# Design review: a minibinder for a chalcone isomerase domain-containing protein

The target is a chalcone isomerase domain-containing protein from Alteromonadaceae.

Target sequence: MANPVAELKKVGAAKLEIFFFDIYFSTLFSADGNYQENTFPIALKIKYLRDIKSKDLLERTQQEWQKLGYSDEDTQPWLEKLATMWPNINKHDELTLLVQSDGTSEFYLNDEAIGEIQDTKFGRHFLAIWLDKNCSYPKLRKQLIGGE

Starting binder sequence: MTKEYAERRLAEVRREKAVLIDYLEKNNGLPSAFGHPPEEAMPILAIVVALHDEEKALERFLAAQ

Here is the predicted structure of the unmutated complex.
């Protein structure tokens, strides 16, 4: 049994709703409870409020990276690695990314580690989906980083 | 609007909404992870949202009776 956020402090939390569909509830954690760019450790815990197929999660990750201006050439190795670890998500499952102090990343499904990514560039690029100033949901970003 | 009409309309709206949501689900048209439905689903989703809004208005009307 693992608790990837046991020594971390909550920064903020937000729910993603699209129209009337609840998609997930997310919480950002850091070492001191404040958000600072490129500062590790940092964790994002996502509790899904509906079933999500792993194929959807992968396709949407690629689309969000494309919107942020990242090339498919740069992100494809990461997508291939994610495809080996991400299962289909059931409603109420929690998917957690922990970016560790050394910059490596580990994913947890509920209480169990499901894979890691050694490339120290991955963590900040994945978190950019929620935390970049040009992310798709700036209101969600504001809530996650401790704003209102 | 009468209570009887609102009850009939609510049943119709719920049925129509469920049919369209089932169609969208089978055709990968619902919002998914990170929330972006495909563009081709948007006209049907607009109808679903309108039906949802009508459903909630009818529910509020009936609760006040």
């Amino acid at each position: 049994m693992a608790n990837p956020v046991a020594e971390l402090k909550k920064v903020g939390a937000a729910k993603l709703e699209i129209f009337f569909f609840d998609i997930y509830f997310s919480t950002l954690f850091s070492a001191d409870g404040n958000y600072q760019e490129n500062t590790f450790p940092i964790a994002l815990k996502i509790k899904y409020l509906r079933d999500i197929k792993s194929k959807d999660l992968l396709e949407r990750t690629q689309q969000e990276w494309q919107k942020l201006g990242y090339s498919d050439e740069d992100t494809q190795p990461w997508l291939e690695k994610l495809a080996t670890m991400w299962p289909n998500i059931n409603k109420h499952d929690e998917l957690t990314l922990l970016v560790q102090s050394d910059g490596t990343s580990e994913f947890y499904l509920n209480d169990e580690a499901i894979g890691e990514i050694q490339d120290t560039k991955f963590g900040r690029h994945f978190l950019a989906i929620w935390l970049d100033k040009n992310c798709s949901y700036p209101k969600l970003r504001k809530q996650l980083i401790g704003g209102e | 609007m009468t209570k009887e009409y609102a009850e009939r309309r609510l049943a119709e709206v719920r049925r129509e909404k469920a049919v369209l949501i089932d169609y969208l689900e089978k055709n990968n048209g619902l919002p998914s992870a990170f929330g972006h439905p495909p563009e081709e689903a948007m006209p049907i989703l607009a109808i679903v949202v309108a039906l949802h809004d009508e459903e909630k208005a009818l529910e509020r009307f009936l609760a006040a009776q």

All structures and binding changes described here are computed predictions, not laboratory measurements.

## The binder's central loop

The first variant carries two mutations, F to Y at position 34 and P to V at position 37. The binder's F34 lies among the target's L57, R60, T61, E64, I129 and W130, while its P37 only grazes the target's R60. The predicted outcome is a large gain in binding, and this variant becomes the parent. Y34 keeps the ring's contacts and adds a hydrogen bond to the target's T61, whereas V37 just brushes the target's I18. A hydroxyl finding a partner in a partly polar pocket is a plausible cause, though neither mutation is tested alone.

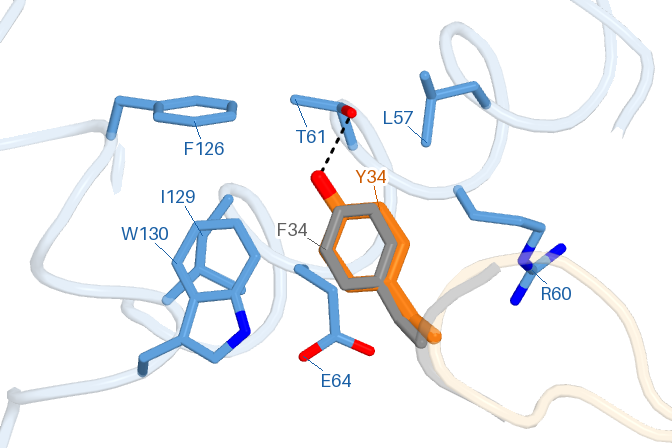
F to Y at position 34 among the target's L57, R60, T61, E64, I129 and W130, with the old side chain gray, the new one orange and target residues blue. Dashes in these pictures mark polar contacts in a single prediction; a bond that most other predictions lack is treated as absent in the text.

Next come N to D at position 28 and P to V at position 31. The binder's N28 has no lasting contact, but P31 rests against the target's I18 and F21 and makes a backbone hydrogen bond to its R50. With this pair, predicted binding deteriorates sharply versus the parent. The binder cannot be placed reliably, so there are no new contacts to read. Losing a proline that both packs and stiffens the loop seems the likelier cause.

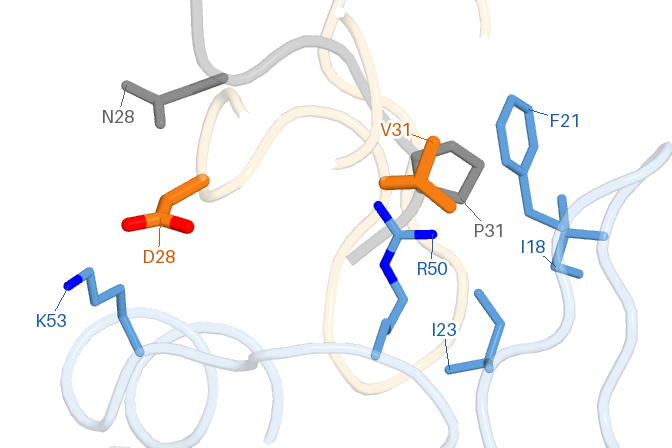
P to V at position 31 and N to D at position 28, near the target's I18, F21, I23, R50 and K53.

Another variant combines L to N at position 30 with P to T at position 31, replacing two residues that touch the target's F21. In silico, its affinity falls far below the parent's. No dependable binding geometry emerges. Both new side chains are polar and probably cover an aromatic ring poorly, but their effects cannot be separated.

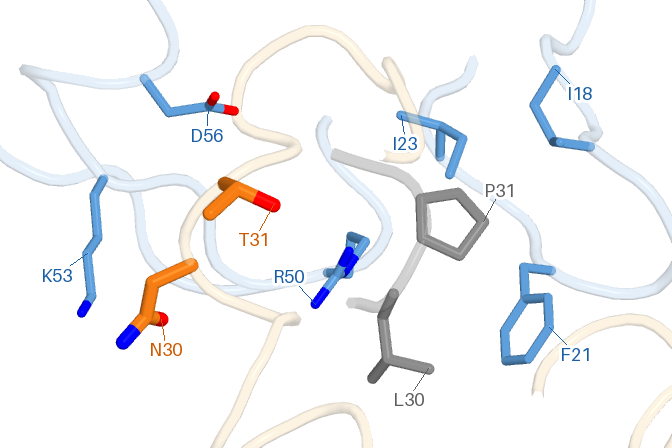
L to N at position 30 and P to T at position 31, laid onto the parent's pose beside the target's I18, F21, I23 and R50.

H to N at position 36 replaces a histidine that leans on the target's R60 and hydrogen-bonds to it. Computationally, this variant binds comparably to the parent, which is retained. The asparagine bonds to the target's E64 instead, suggesting that one polar contact can stand in for another on this charged surface.

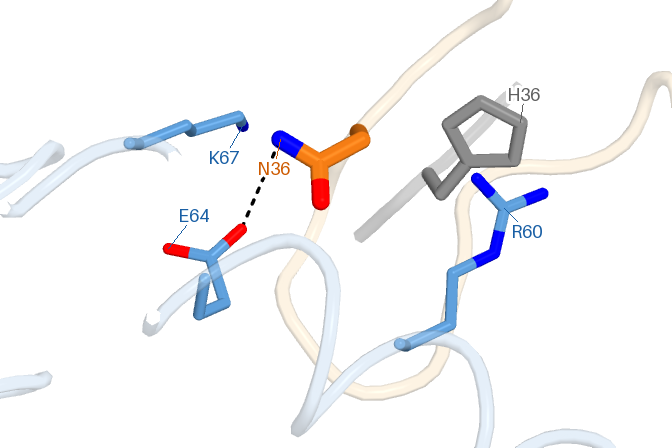
H to N at position 36, with the target's R60, E64 and K67.

## The binder's helices and the loop between them

In the binder's first helix, K to Y at position 17 alters a residue that hardly reaches the target's F20. There is reason to expect that this makes binding weaker. The tyrosine does settle against F20, and the binder's I21 gains contact with the target's F21, so the contacts do not explain the loss.

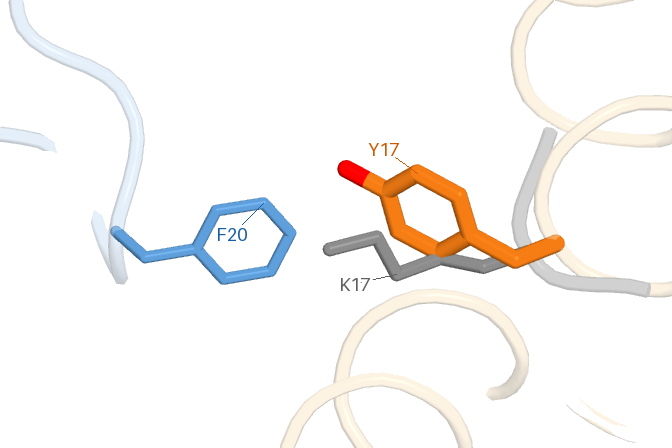
K to Y at position 17, beside the target's F20.

In the loop, A to W at position 33 replaces an alanine that sits against the target's D56, L57 and R60, with a backbone hydrogen bond to D56. Here the mutation greatly lowers predicted binding. The tryptophan reaches the target's Y24, Y48, I52 and W130, but the D56 bond disappears and the binder's Y34 loses the target's L57. The bulky ring probably makes its contacts at the cost of the loop's fit.

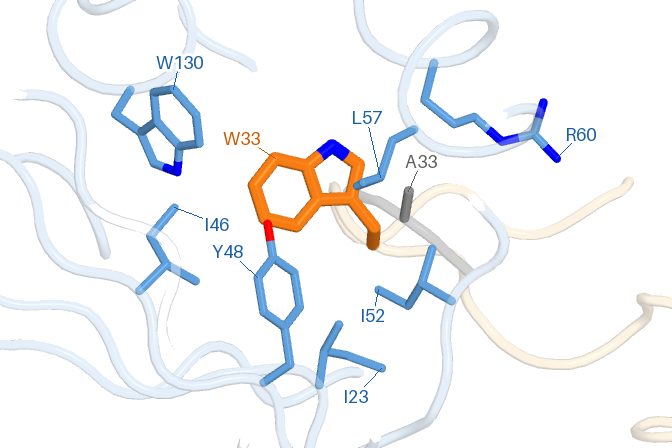
A to W at position 33, among the target's Y48, I52, L57, R60 and W130.

In the binder's second helix, L to A at position 45 shortens a side chain that lies against the target's F19 and F21. The modelled outcome is a loss of binding. Alanine only skims F19, and although the binder's I21 and P31 pick up contacts, these apparently cannot replace a long nonpolar side chain spanning both rings.

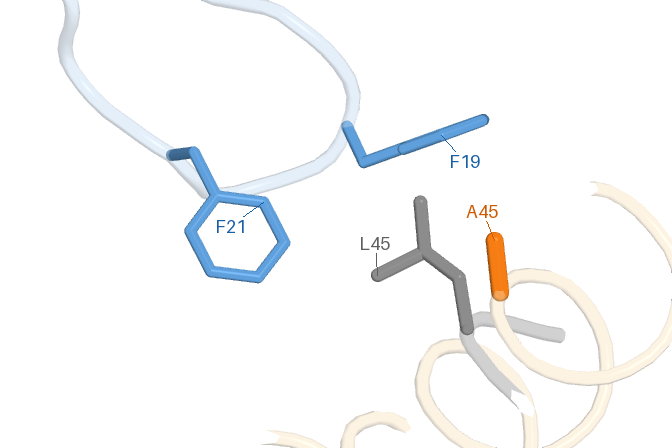
L to A at position 45, with the target's F19 and F21.

The following variant pairs A to L at position 33 with L to M at position 45. The parent's alanine touches the target's D56, L57 and R60, and its leucine the target's F19 and F21. With both mutations, computed binding deteriorates severely. M45 keeps both rings, while L33 reaches the target's Y24 and Y48 and gives up the D56 bond. The binder's Y34 again loses the target's L57, an echo of the tryptophan variant that suggests crowding at position 33.

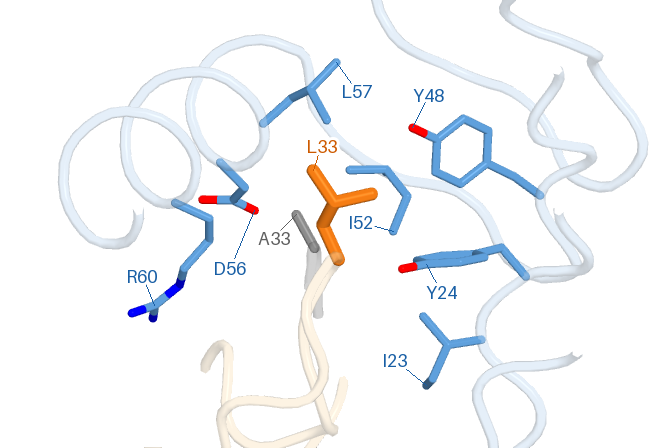
A to L at position 33, among the target's Y24, Y48, I52, D56, L57 and R60.

## The loop from P31 to G35

P to Y at position 31 replaces the proline that meets the target's I18, F21 and R50, this time with no other mutation. In silico, affinity declines steeply relative to the parent. The tyrosine touches F21 and R50 but loses I18 and the backbone hydrogen bond, and the binder's L45 slips off the target's F21. Proline's compact ring and constrained backbone likely provide a fit that a large aromatic cannot.

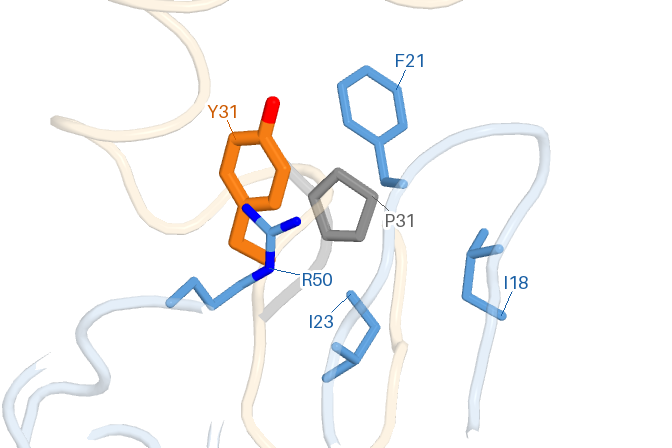
P to Y at position 31, with the target's I18, F21, I23 and R50.

P to W at position 31 comes with Y to N at position 34, changing that same proline and the tyrosine lodged between the target's helices by T61 and W130. Computationally, this binder compares very unfavorably with the parent. Its placement is too uncertain to assign contacts. Either mutation could be responsible, since tryptophan may distort the loop and asparagine is probably too small to fill the tyrosine's pocket.

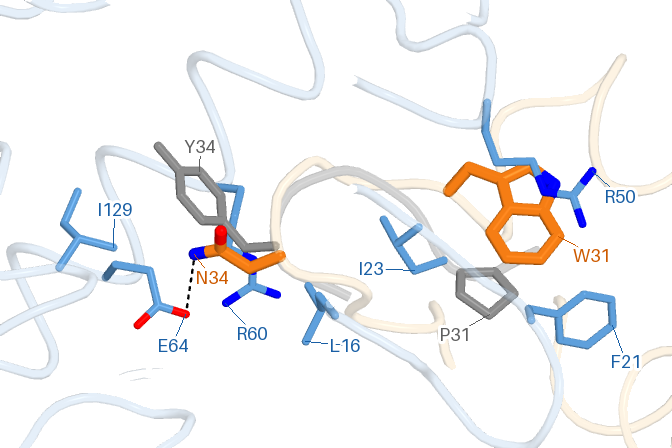
Y to N at position 34 and P to W at position 31, near the target's F21, I23, R50, R60, E64 and I129.

G to D at position 35 is tried with L to H at position 45. The glycine lightly contacts the target's L16, I18, I23 and Y137, and the leucine covers the target's F19 and F21. There is reason to expect much weaker binding from this pair. The prediction yields no trustworthy arrangement of the complex. Both mutations put polar groups at largely nonpolar sites, which may explain the loss without showing which matters more.

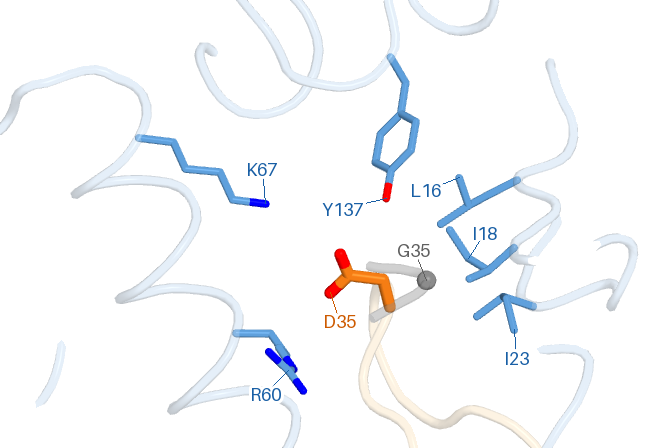
G to D at position 35, with the target's L16, I18, I23, R60, K67 and Y137.

S to M at position 32 and A to D at position 33 replace two binder residues that each hydrogen-bond to the target's D56. Here the mutations lower modelled binding by a wide margin. Both new side chains touch the target's I52, and the aspartate also meets its R60, but neither bond to D56 survives. Added bulk and a negative charge near that acidic residue are both possible causes.

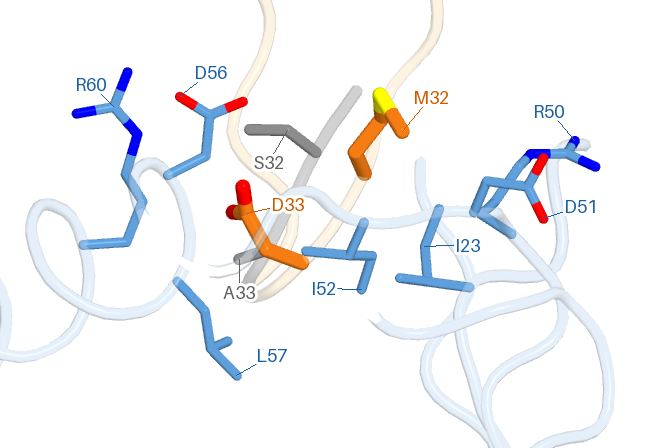
A to D at position 33 and S to M at position 32, near the target's I52, D56, L57 and R60.

A to G at position 33 is combined with I to V at position 44. The alanine nestles against the target's D56, L57 and R60, while the isoleucine, in the second helix, makes no consistent contact. The predicted outcome is no real change in binding, and the parent stays. G33 makes only faint contacts and V44 has no steady partner, while the backbone bond to the target's Y137 passes from the binder's Y34 to G35. Smallness seems to matter more at position 33 than the alanine's own packing.

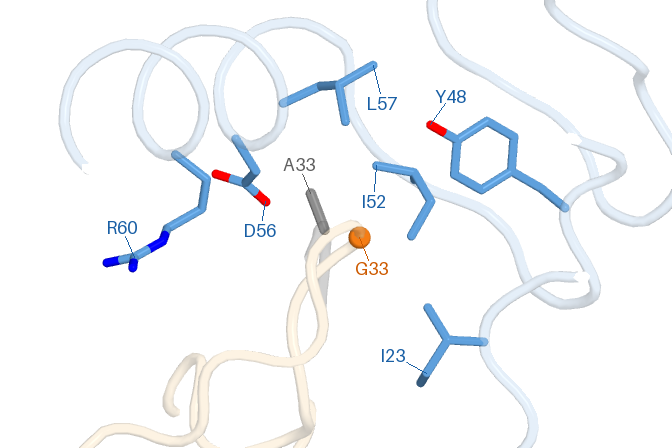
A to G at position 33, among the target's I23, Y48, I52, D56, L57 and R60.

## Around the target's F19, F20 and F21

V to L at position 49 lengthens a residue of the binder's second helix that touches the target's F19. With leucine, predicted binding holds steady versus the parent, and the mutation is not kept. L49 reaches the target's F20 as well, but the binder's V48 and H52 already lie against that ring, which may leave little to gain.

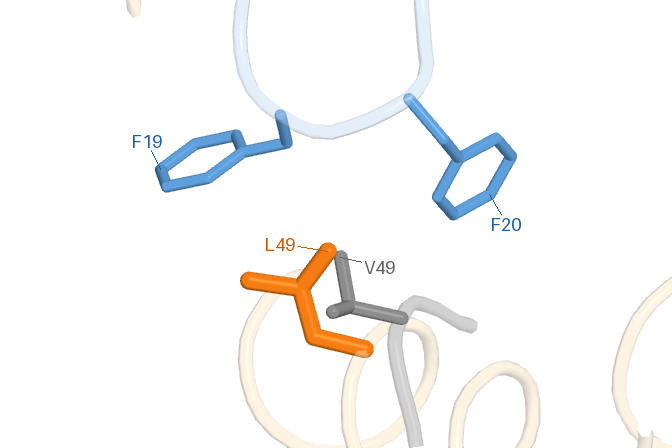
V to L at position 49, beside the target's F19 and F20.

L to M at position 45 now appears alone, replacing the leucine on the target's F19 and F21. In silico, affinity improves over the parent, and this variant becomes the new parent. Methionine touches the same two rings, while the binder's I21 gains the target's F20 and P31 gains the target's I23. Those additions also accompany alanine at position 45, so the likelier explanation is that a long, flexible side chain fits the rings better. The result also points to L33 as the liability in the earlier variant containing M45.

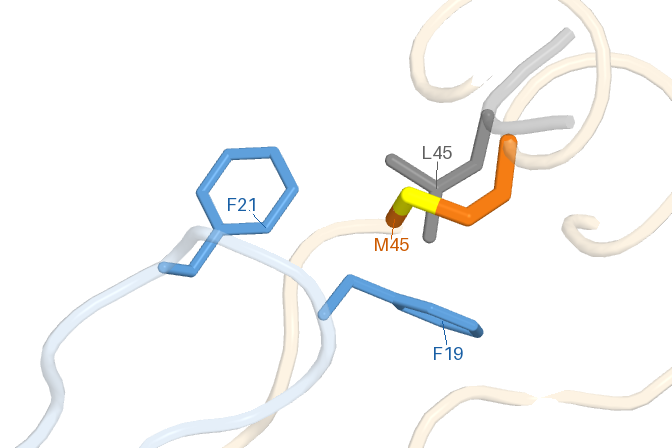
L to M at position 45, with the target's F19 and F21.

On this parent, I to F at position 21 is paired with P to A at position 31. The isoleucine contacts the target's F20 and F21, and the proline meets the target's I18, F21 and I23 and bonds to its R50. Computationally, the variant binds far less well than the parent. The new phenylalanine keeps only the target's F21, and the alanine retains just a glancing contact with the target's R50. This fits the other proline replacements, although position 21 may share the blame.

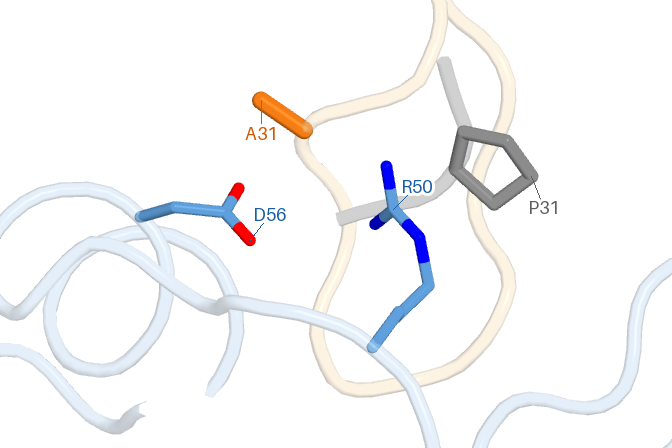
P to A at position 31, with the parent laid onto the variant's pose near the target's R50 and D56.

## The whole interface

The best design carries F to Y at position 34, P to V at position 37 and L to M at position 45. It is predicted to bind far better than the starting binder, and its interface is modelled with confidence.

Final binder sequence: MTKEYAERRLAEVRREKAVLIDYLEKNNGLPSAYGHVPEEAMPIMAIVVALHDEEKALERFLAAQ

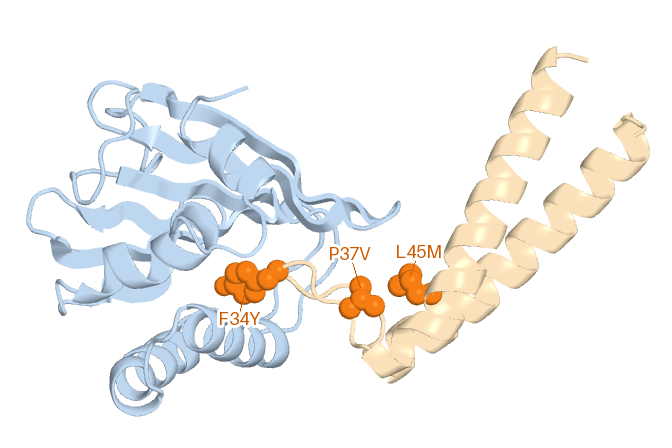
The final complex, with the target pale blue, the binder pale orange and the side chains that differ from the start as orange spheres.

The predictions favor a binder loop that sets an aromatic residue at position 34 between the target's helices. Tyrosine there can bond to the target's T61, though its gain is seen only together with V37. They favor proline at position 31, against the target's I18, F21 and I23, and a residue as small as alanine or glycine at position 33. Position 36 accepts histidine or asparagine. The binder's L30, S32 and G35 are sensible to keep, but each is changed only in a pair.

The target's F19, F20 and F21 call for mostly nonpolar cover, supplied by binder positions 21, 30, 42, 45, 48, 49 and 52. At position 45 the predictions prefer methionine to leucine and leucine to alanine, while position 49 takes valine or leucine. They argue against replacing the binder's P31, enlarging position 33 or placing tyrosine at position 17, and more tentatively against polar replacements at positions 30, 35 and 45. Extra contacts alone are a poor guide, since several variants reach more of the target and are still predicted to bind less well.